Biochemist: Which surface does this nanobody cover on its target, an acetyl xylan esterase domain-containing protein from Halobacteriales?

Target: MRGLAELANRSDEALGYRTCHTLQLHAQLFGRSLVGDRVWDVTCLLDFIEERSDIDDDRILVTGHSSGGAVALFSAAIDERIDAVAISSYFCTFEESIAAIDHCECNYVPGIAELGEQYDIAGLIAPRPFVATNGVEDDIFPIEGTKRAFERLQSIYTAAGAPEQCTLYIGDGGHEYYPDGVWPFVDDHF

Starting nanobody: QVQLVESGGGLVQAGGSLKVSCAASGRTLGLRTVAWFRQAPGKEREFVSGIDRGGRTQYADSVKGRFTISRDNTKNTVSLQMDSLKPEDTAVYYCAATSILIKNMDYEELYDYWGQGTQVTVSS

Backbone model:
Amino acid sequence: MRGLAELANRSDEALGYRTCHTLQLHAQLFGRSLVGDRVWDVTCLLDFIEERSDIDDDRILVTGHSSGGAVALFSAAIDERIDAVAISSYFCTFEESIAAIDHCECNYVPGIAELGEQYDIAGLIAPRPFVATNGVEDDIFPIEGTKRAFERLQSIYTAAGAPEQCTLYIGDGGHEYYPDGVWPFVDDHF
Amino acid sequence: QVQLVESGGGLVQAGGSLKVSCAASGRTLGLRTVAWFRQAPGKEREFVSGIDRGGRTQYADSVKGRFTISRDNTKNTVSLQMDSLKPEDTAVYYCAATSILIKNMDYEELYDYWGQGTQVTVSS
Repeated sequence: MRGLAELANRSDEALGYRTCHTLQLHAQLFGRSLVGDRVWDVTCLLDFIEERSDIDDDRILVTGHSSGGAVALFSAAIDERIDAVAISSYFCTFEESIAAIDHCECNYVPGIAELGEQYDIAGLIAPRPFVATNGVEDDIFPIEGTKRAFERLQSIYTAAGAPEQCTLYIGDGGHEYYPDGVWPFVDDHF
Repeated sequence: QVQLVESGGGLVQAGGSLKVSCAASGRTLGLRTVAWFRQAPGKEREFVSGIDRGGRTQYADSVKGRFTISRDNTKNTVSLQMDSLKPEDTAVYYCAATSILIKNMDYEELYDYWGQGTQVTVSS
């Protein structure tokens, strides 16, 4: 057996590919995905919170960045106990992001594109408060796909009677967190 | 679906003032950011000022302190008060709008709706 140091060096060199790749493929052997497993973890946390009397569980915000943004989105879409969601550097069309540009395998949900686009899934959150933040120079969640997705989401929120409950904020950088887009929205809507 | 109409342009002496206004009609509930751009003859169009739904404002350095952007929610209008006008302020002034909040409002390509423009001429 090779030493732990050599194994650690190999892991560091292949971090984004091997860890994501192997974990996703292993999940698929059992008909699961990494996003699905992480959304399940959120559901379990919400179950735990409900059982505690010392936690205020009627004002729950879920937020995440990049692949954590995917988890936040899907969690809020399937679990109405989440009262609001803030998605950092993930919101876009699947067509223009996940389907067109290399991403870590942990961003892929098998079969999801046959169910709908990302904005359709985000539409399940309506009328609950939704904010997405994205960078104008983001190379892997292109701004045109994000604008197109938001235009569609805004139509869904309008049909749900809540046109003011969804917001998109565009920062002036790349694939990064934009706190100036998140906290004013939370203060106004939560 | 959204229409923008500018008004209030005209001729003014250097040092004078003008107010231009942008009236929005159609599906205006979704609009988050409104900005003014201007284009002088032979020059590229440039950002002047913007205001968002939350009241945050931004000004180009060349107009800061002289121009004031404001909005009237009851009339669905955005106005630009232009004081201490200079000959170099002579341009066609365009109103632009979008459904998103933008950190740096001078990204012209992020605006989906544009008016036809109103001429402002400052004589020396």

Structural biologist: An exposed strand edge and the helices and loops around it. All structures and binding outcomes here are computed rather than measured. Numbering is sequential along each chain, with no antibody scheme.

In the binder's CDR3 loop, L101 and K103 make backbone hydrogen bonds along the target's L168 to I170 stretch. Binder I100 rests against target F150 and L168, binder Y107 meets target V136, and binder D112 pairs with target K147. From CDR1 and CDR2, R32 and R53 form salt bridges with target E164.

Biochemist: What happens with L101->A and Y107->W?

Structural biologist: The pair is predicted to impair binding greatly. Alanine keeps the backbone bonds but no longer reaches target T167. Tryptophan spreads onto target I170, G171 and D172, while CDR1 loses polar links to target Q154, P163 and E164. Either mutation could be responsible.

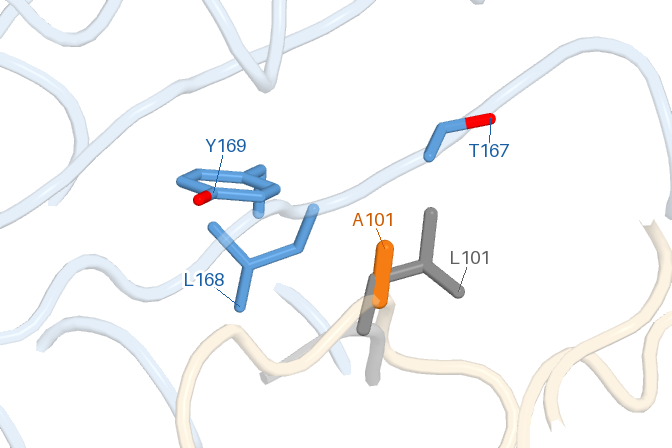
L101->A beside target T167, L168 and Y169, with the old side chain gray, the new one orange and target residues blue. These views use one predicted model apiece and draw its polar contacts as dashes; the text follows the consensus of the predictions, so the two can differ.

Biochemist: And L101->Y with L110->D?

Structural biologist: The calculation strongly disfavors this variant and finds no reliable placement for it. Tyrosine may be too bulky where leucine lies against target T167 and Y169, or aspartate may suit the nonpolar surface around target V136 and I170 poorly.

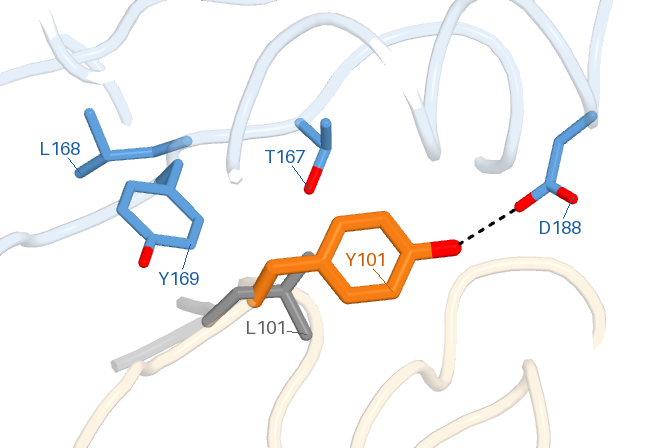
L101->Y with target T167, L168, Y169 and D188.

Biochemist: What about L101->I alone?

Structural biologist: It is predicted to impair binding, so the starting design remains the incumbent. Isoleucine keeps leucine's partners, but CDR1 loses hydrogen bonds to target Q154 and P163, and binder K103 leaves target Y169. Branching next to the backbone may shift how the binder sits.

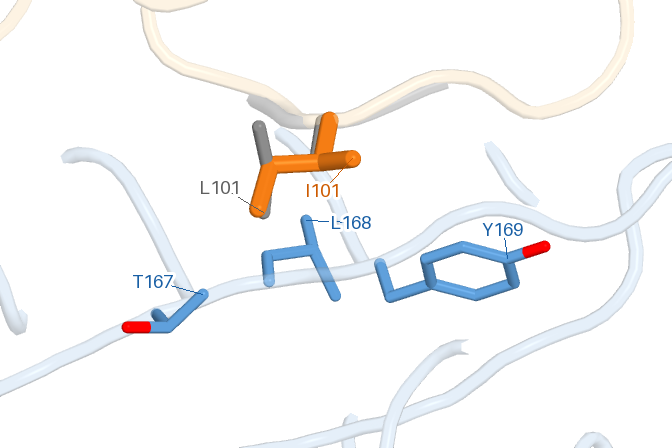
L101->I against target T167, L168 and Y169.

Biochemist: Suppose I100->V, L101->I and Y107->R come together.

Structural biologist: That combination is favored by the calculation and becomes the incumbent. Valine retains target F150 and L168 and adds I170, while isoleucine keeps the strand pairing. Arginine lies against target V136, as tyrosine does, and adds a salt bridge to target D172. Since L101->I alone is disfavored, the gain presumably depends on one or both of its companions.

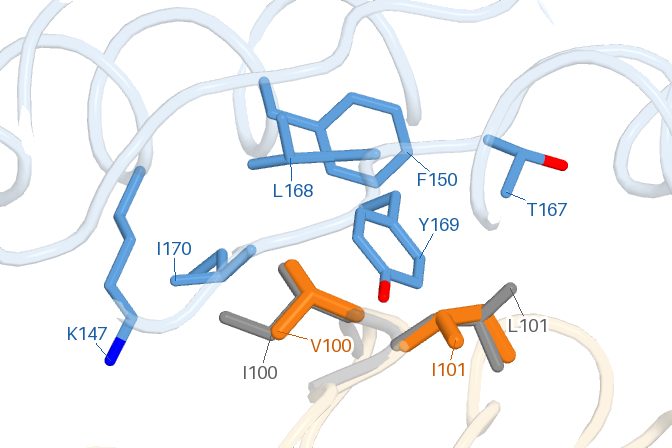
L101->I and I100->V among target F150, L168, Y169 and I170.

Biochemist: How does L110->R fare on that background?

Structural biologist: It is heavily disfavored, and no dependable complex emerges. In the incumbent, this CDR3 leucine covers target V136 and I170 while its backbone bonds to target K147. Arginine probably brings unwelcome charge to a greasy patch beside a lysine.

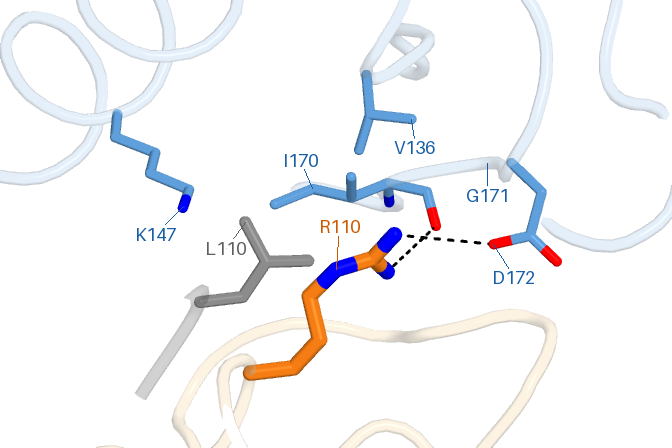
L110->R near target V136, K147 and I170.

Biochemist: And V100->N with L110->E?

Structural biologist: These are predicted to impair binding severely, leaving the binder's position uncertain. Both replace hydrophobic side chains around target I170 with polar ones, which are likely costly to strip of water.

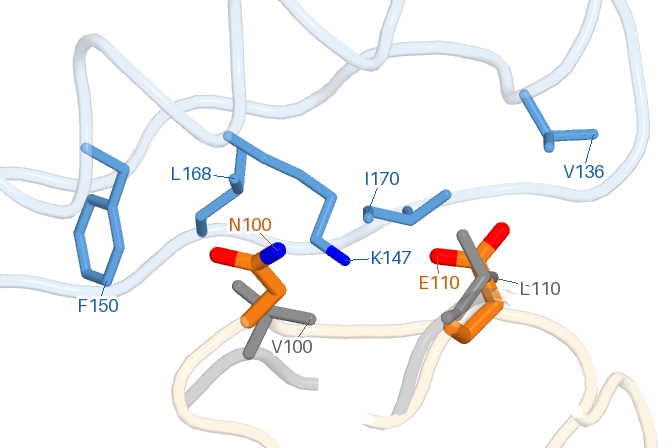
V100->N and L110->E laid onto the earlier design's pose, with target V136, F150, L168 and I170.

Biochemist: What of R27->K, S99->R and L110->Q?

Structural biologist: The calculation strongly disfavors them and gives no trustworthy structure. In the incumbent, CDR1's R27 has no lasting target contact, and CDR3's S99 only grazes target F150 and Q154. Losing the leucine is a plausible cause, though this variant doesn't isolate it.

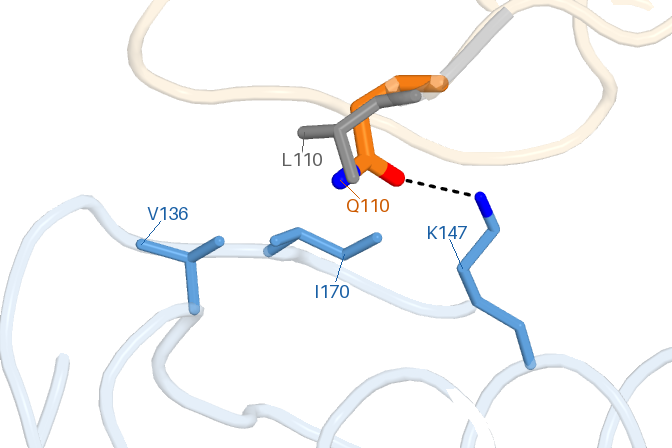
L110->Q beside target V136, K147 and I170.

Biochemist: What does K103->E do?

Structural biologist: It is predicted to improve binding and is carried forward. Glutamate gives up lysine's salt bridge to target D180 and even sits near that like charge. However, it keeps the backbone bond to target I170, settles against target D172 and hydrogen bonds to that residue's backbone. Binder N104 also gains contact there. A carboxylate can accept a bond from a backbone amide, which lysine's side chain cannot, and the closer fit apparently outweighs the repulsion.

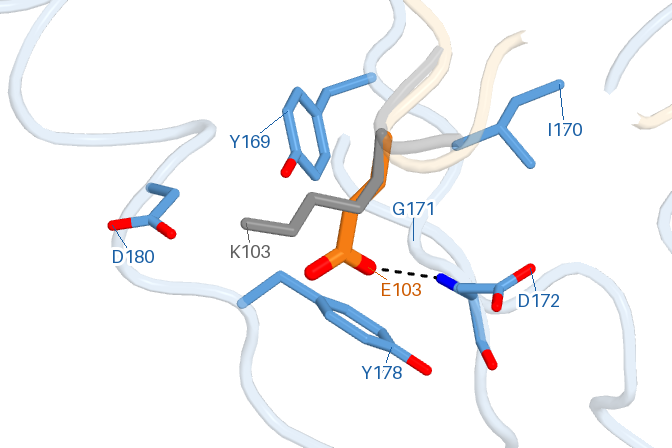
K103->E with target Y169, G171, D172 and D180.

Biochemist: Next, R107->F and D112->M?

Structural biologist: A large impairment of binding is predicted, with no settled arrangement of the chains. The incumbent's R107 now pairs with target E137 and D172, and its D112 with target K147. Neutral replacements cannot make those salt bridges, which may explain the loss.

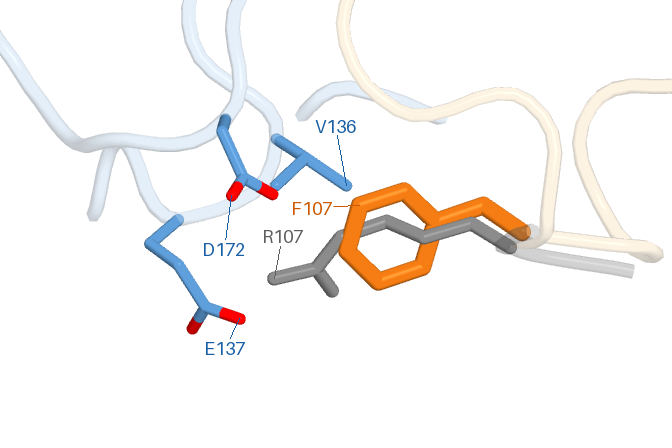
R107->F near target V136, E137 and D172.

Biochemist: How about S99->V with E103->K?

Structural biologist: This variant is disfavored. Valine gains packing against target F150, and lysine recovers the bridge to target D180, but the bond to target D172's backbone disappears. Binder N104 also leaves that residue, and binder R107 loses target E137. That fits a preference for glutamate at 103, although valine may contribute.

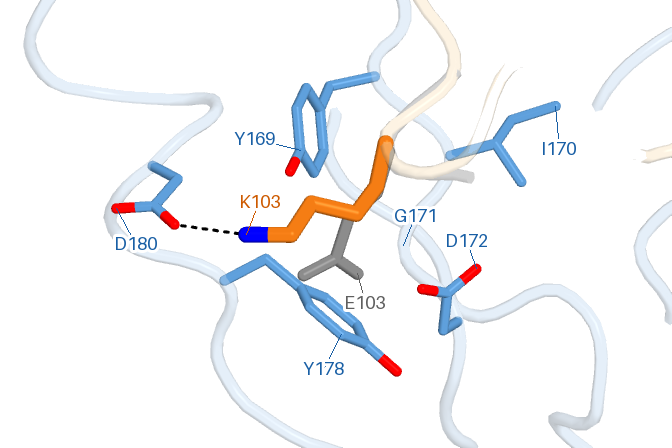
E103->K beside target Y169, D172 and D180.

Biochemist: And T98->W, I102->V and R107->M, all in CDR3?

Structural biologist: They are predicted to impair binding sharply, and the binder cannot be placed with confidence. Its T98 and I102 have little to do with the target in the incumbent. Methionine removes the charge facing target E137 and D172, and tryptophan might distort the loop's base.

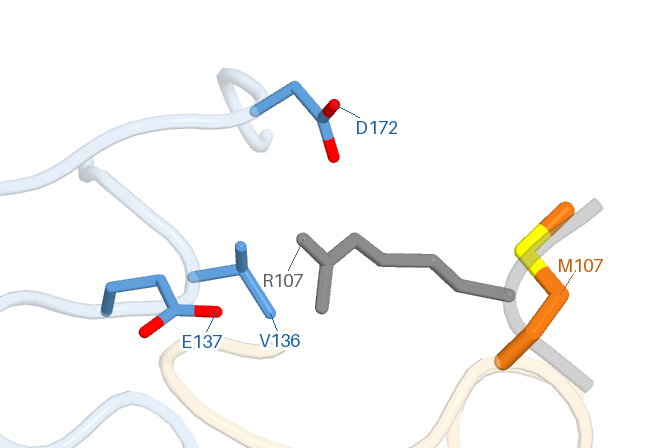
R107->M overlaid on the earlier design's pose, with target V136, E137 and D172.

Biochemist: What comes of E103->N by itself?

Structural biologist: It is strongly disfavored by the calculation. Asparagine keeps the strand pairing and adds a hydrogen bond to target Y169, but neither touches target D172 nor bonds to its backbone. Being shorter and neutral, it seems unable to engage that loop as glutamate does.

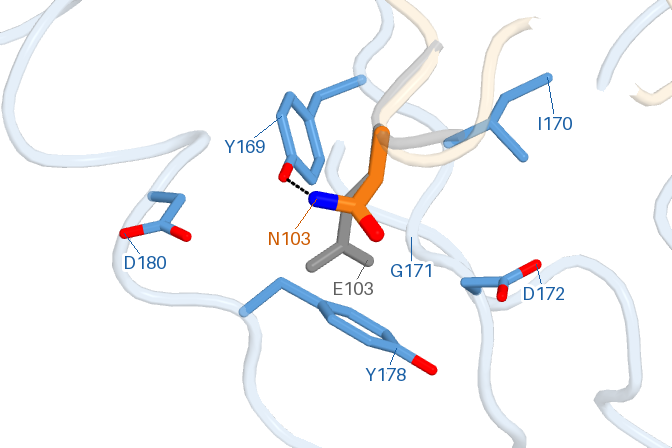
E103->N with target Y169, I170, G171 and D172.

Biochemist: And L110->D by itself?

Structural biologist: That mutation is predicted to impair binding greatly. Aspartate forms a salt bridge with target K147, but binder D112 loses its own bridge to that lysine. Leucine's cover over target V136 and I170 goes too, as does the link from binder R107 to target E137. The new charge pair seems merely to displace an existing one, at the price of hydrophobic contact.

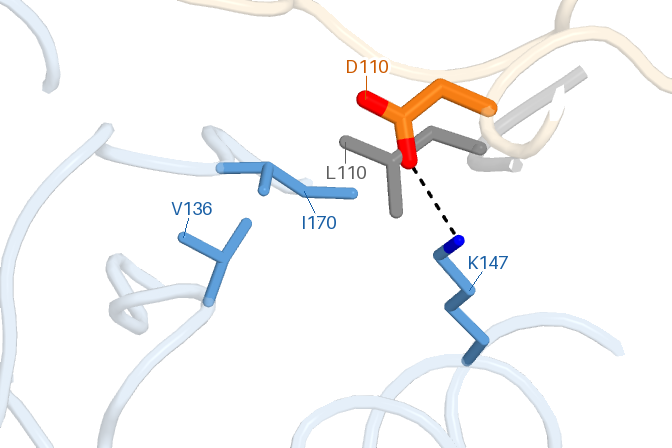
L110->D among target V136, K147 and I170.

Biochemist: What about T98->V with L110->Y?

Structural biologist: The calculation disfavors it by a wide margin. Binder position 98 has no stable target contact either way. Tyrosine touches target V136 and K147 but lacks leucine's contact with I170 and backbone bond to K147, and binder E103 loses its packing against target D172. The ring may be a poor shape for this spot.

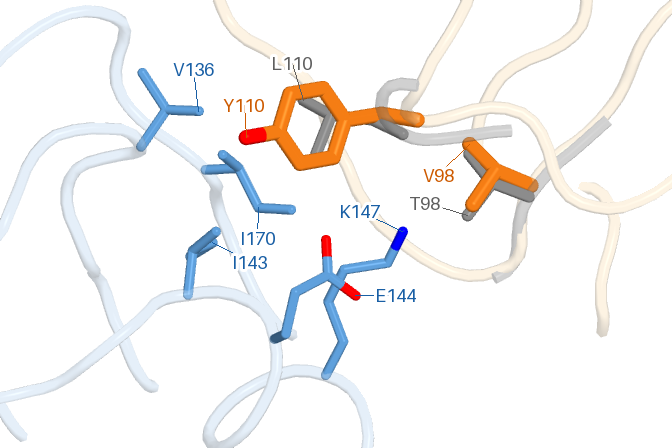
L110->Y and T98->V, with target V136, I143, K147 and I170.

Biochemist: Take R107->Y, Y111->I and D112->N together.

Structural biologist: Binding is predicted to be badly impaired, with no credible complex to inspect. The incumbent's Y111 only brushes target K147, so I suspect the removal of the charges at binder 107 and 112, though the effects can't be separated.

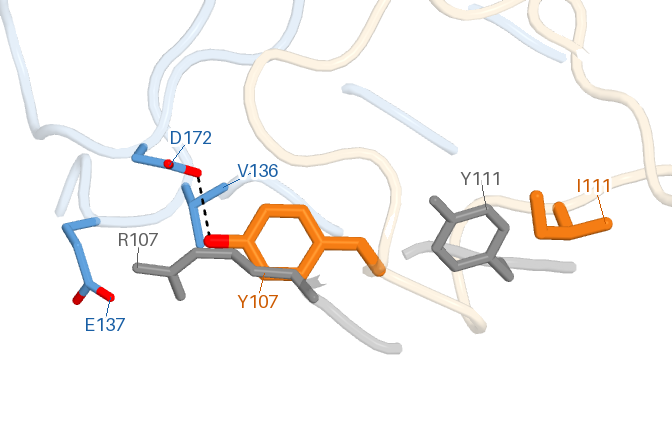
R107->Y and Y111->I, with target V136, E137 and D172.

Biochemist: And R107->Y with L110->V and Y111->F?

Structural biologist: This set is strongly disfavored. Tyrosine keeps target V136 without arginine's salt bridges, the shorter valine scarcely reaches target I170, and phenylalanine finds no steady partner. New contacts from binder I102 to target I170 and binder E109 to target K147 evidently don't compensate.

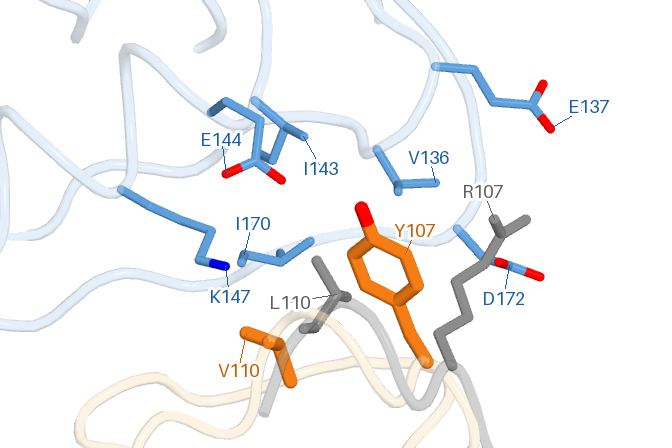
R107->Y and L110->V near target V136, E137, K147, I170 and D172.

Biochemist: How do R53->E, S99->T and D112->F fare?

Structural biologist: They are predicted to impair binding. Threonine gains a hydrogen bond to target Q154, and phenylalanine leans on target K147 and E151. But the salt bridges from binder 53 to target E164 and binder 112 to target K147 vanish, along with binder L110's backbone bond. Those losses probably outweigh the additions.

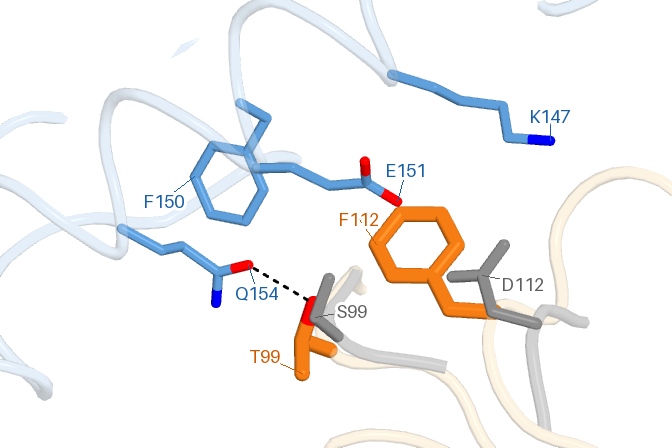
S99->T and D112->F beside target K147, F150, E151 and Q154.

Biochemist: What happens with R32->Y and S99->N?

Structural biologist: The pair is favored by the calculation and becomes the incumbent. Asparagine rests against target F150, which serine hardly reaches. Tyrosine, however, has no consistent target contact, giving up arginine's bridge to target E164 and bonds to the backbone of P163 and C166. The contacts don't readily explain the gain, and neither mutation can be credited alone.

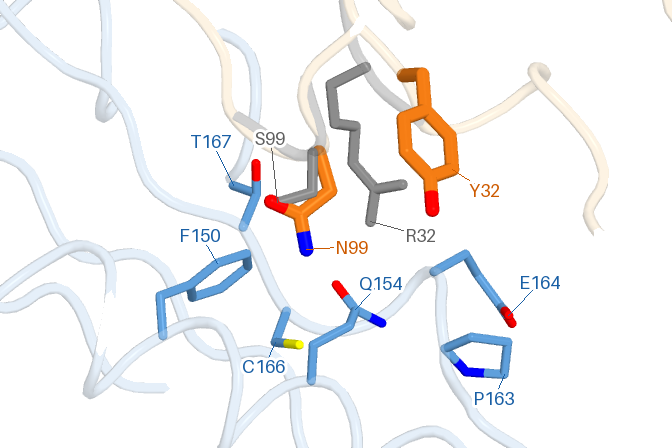
S99->N and R32->Y, with target F150, Q154, P163 and E164.

Biochemist: Which design comes out best overall?

Structural biologist: That one, which is predicted to bind far better than the start. It carries R32->Y, S99->N, I100->V, L101->I, K103->E and Y107->R.

Its sequence: QVQLVESGGGLVQAGGSLKVSCAASGRTLGLYTVAWFRQAPGKEREFVSGIDRGGRTQYADSVKGRFTISRDNTKNTVSLQMDSLKPEDTAVYYCAATNVIIENMDREELYDYWGQGTQVTVSS

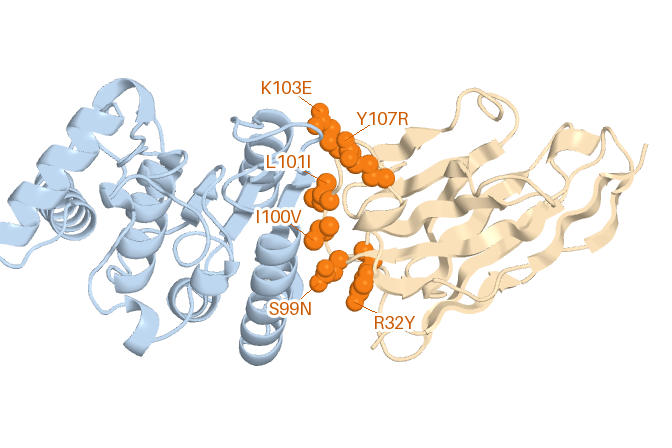
The whole final complex, with the target pale blue, the binder pale orange and side chains that differ from the start as orange spheres.

Biochemist: So what does this target want from a binder?

Structural biologist: The predictions favor a CDR3 that pairs its backbone with target L168 and I170 through positions 101 and 103, supported by aliphatic side chains. That means valine or isoleucine at binder 100, against target F150 and L168, and leucine at 110, over target V136 and I170. Binder 101 takes leucine, or isoleucine in the company of V100 and R107.

Around that core, they favor glutamate at binder 103 for the backbone of target D172, arginine at 107 for target E137 and D172, and aspartate at 112 for target K147. Binder Y32 and N99 are supported only as a pair.

The clearest things to avoid are charge at binder 110 and asparagine at 103. Variants with several mutations also argue against other replacements for L110, a polar residue at 100, alanine or tyrosine at 101, and neutralizing 107 or 112. A salt bridge is best judged by what it displaces, since those offered by binder K103 and D110 both come with weaker predicted binding.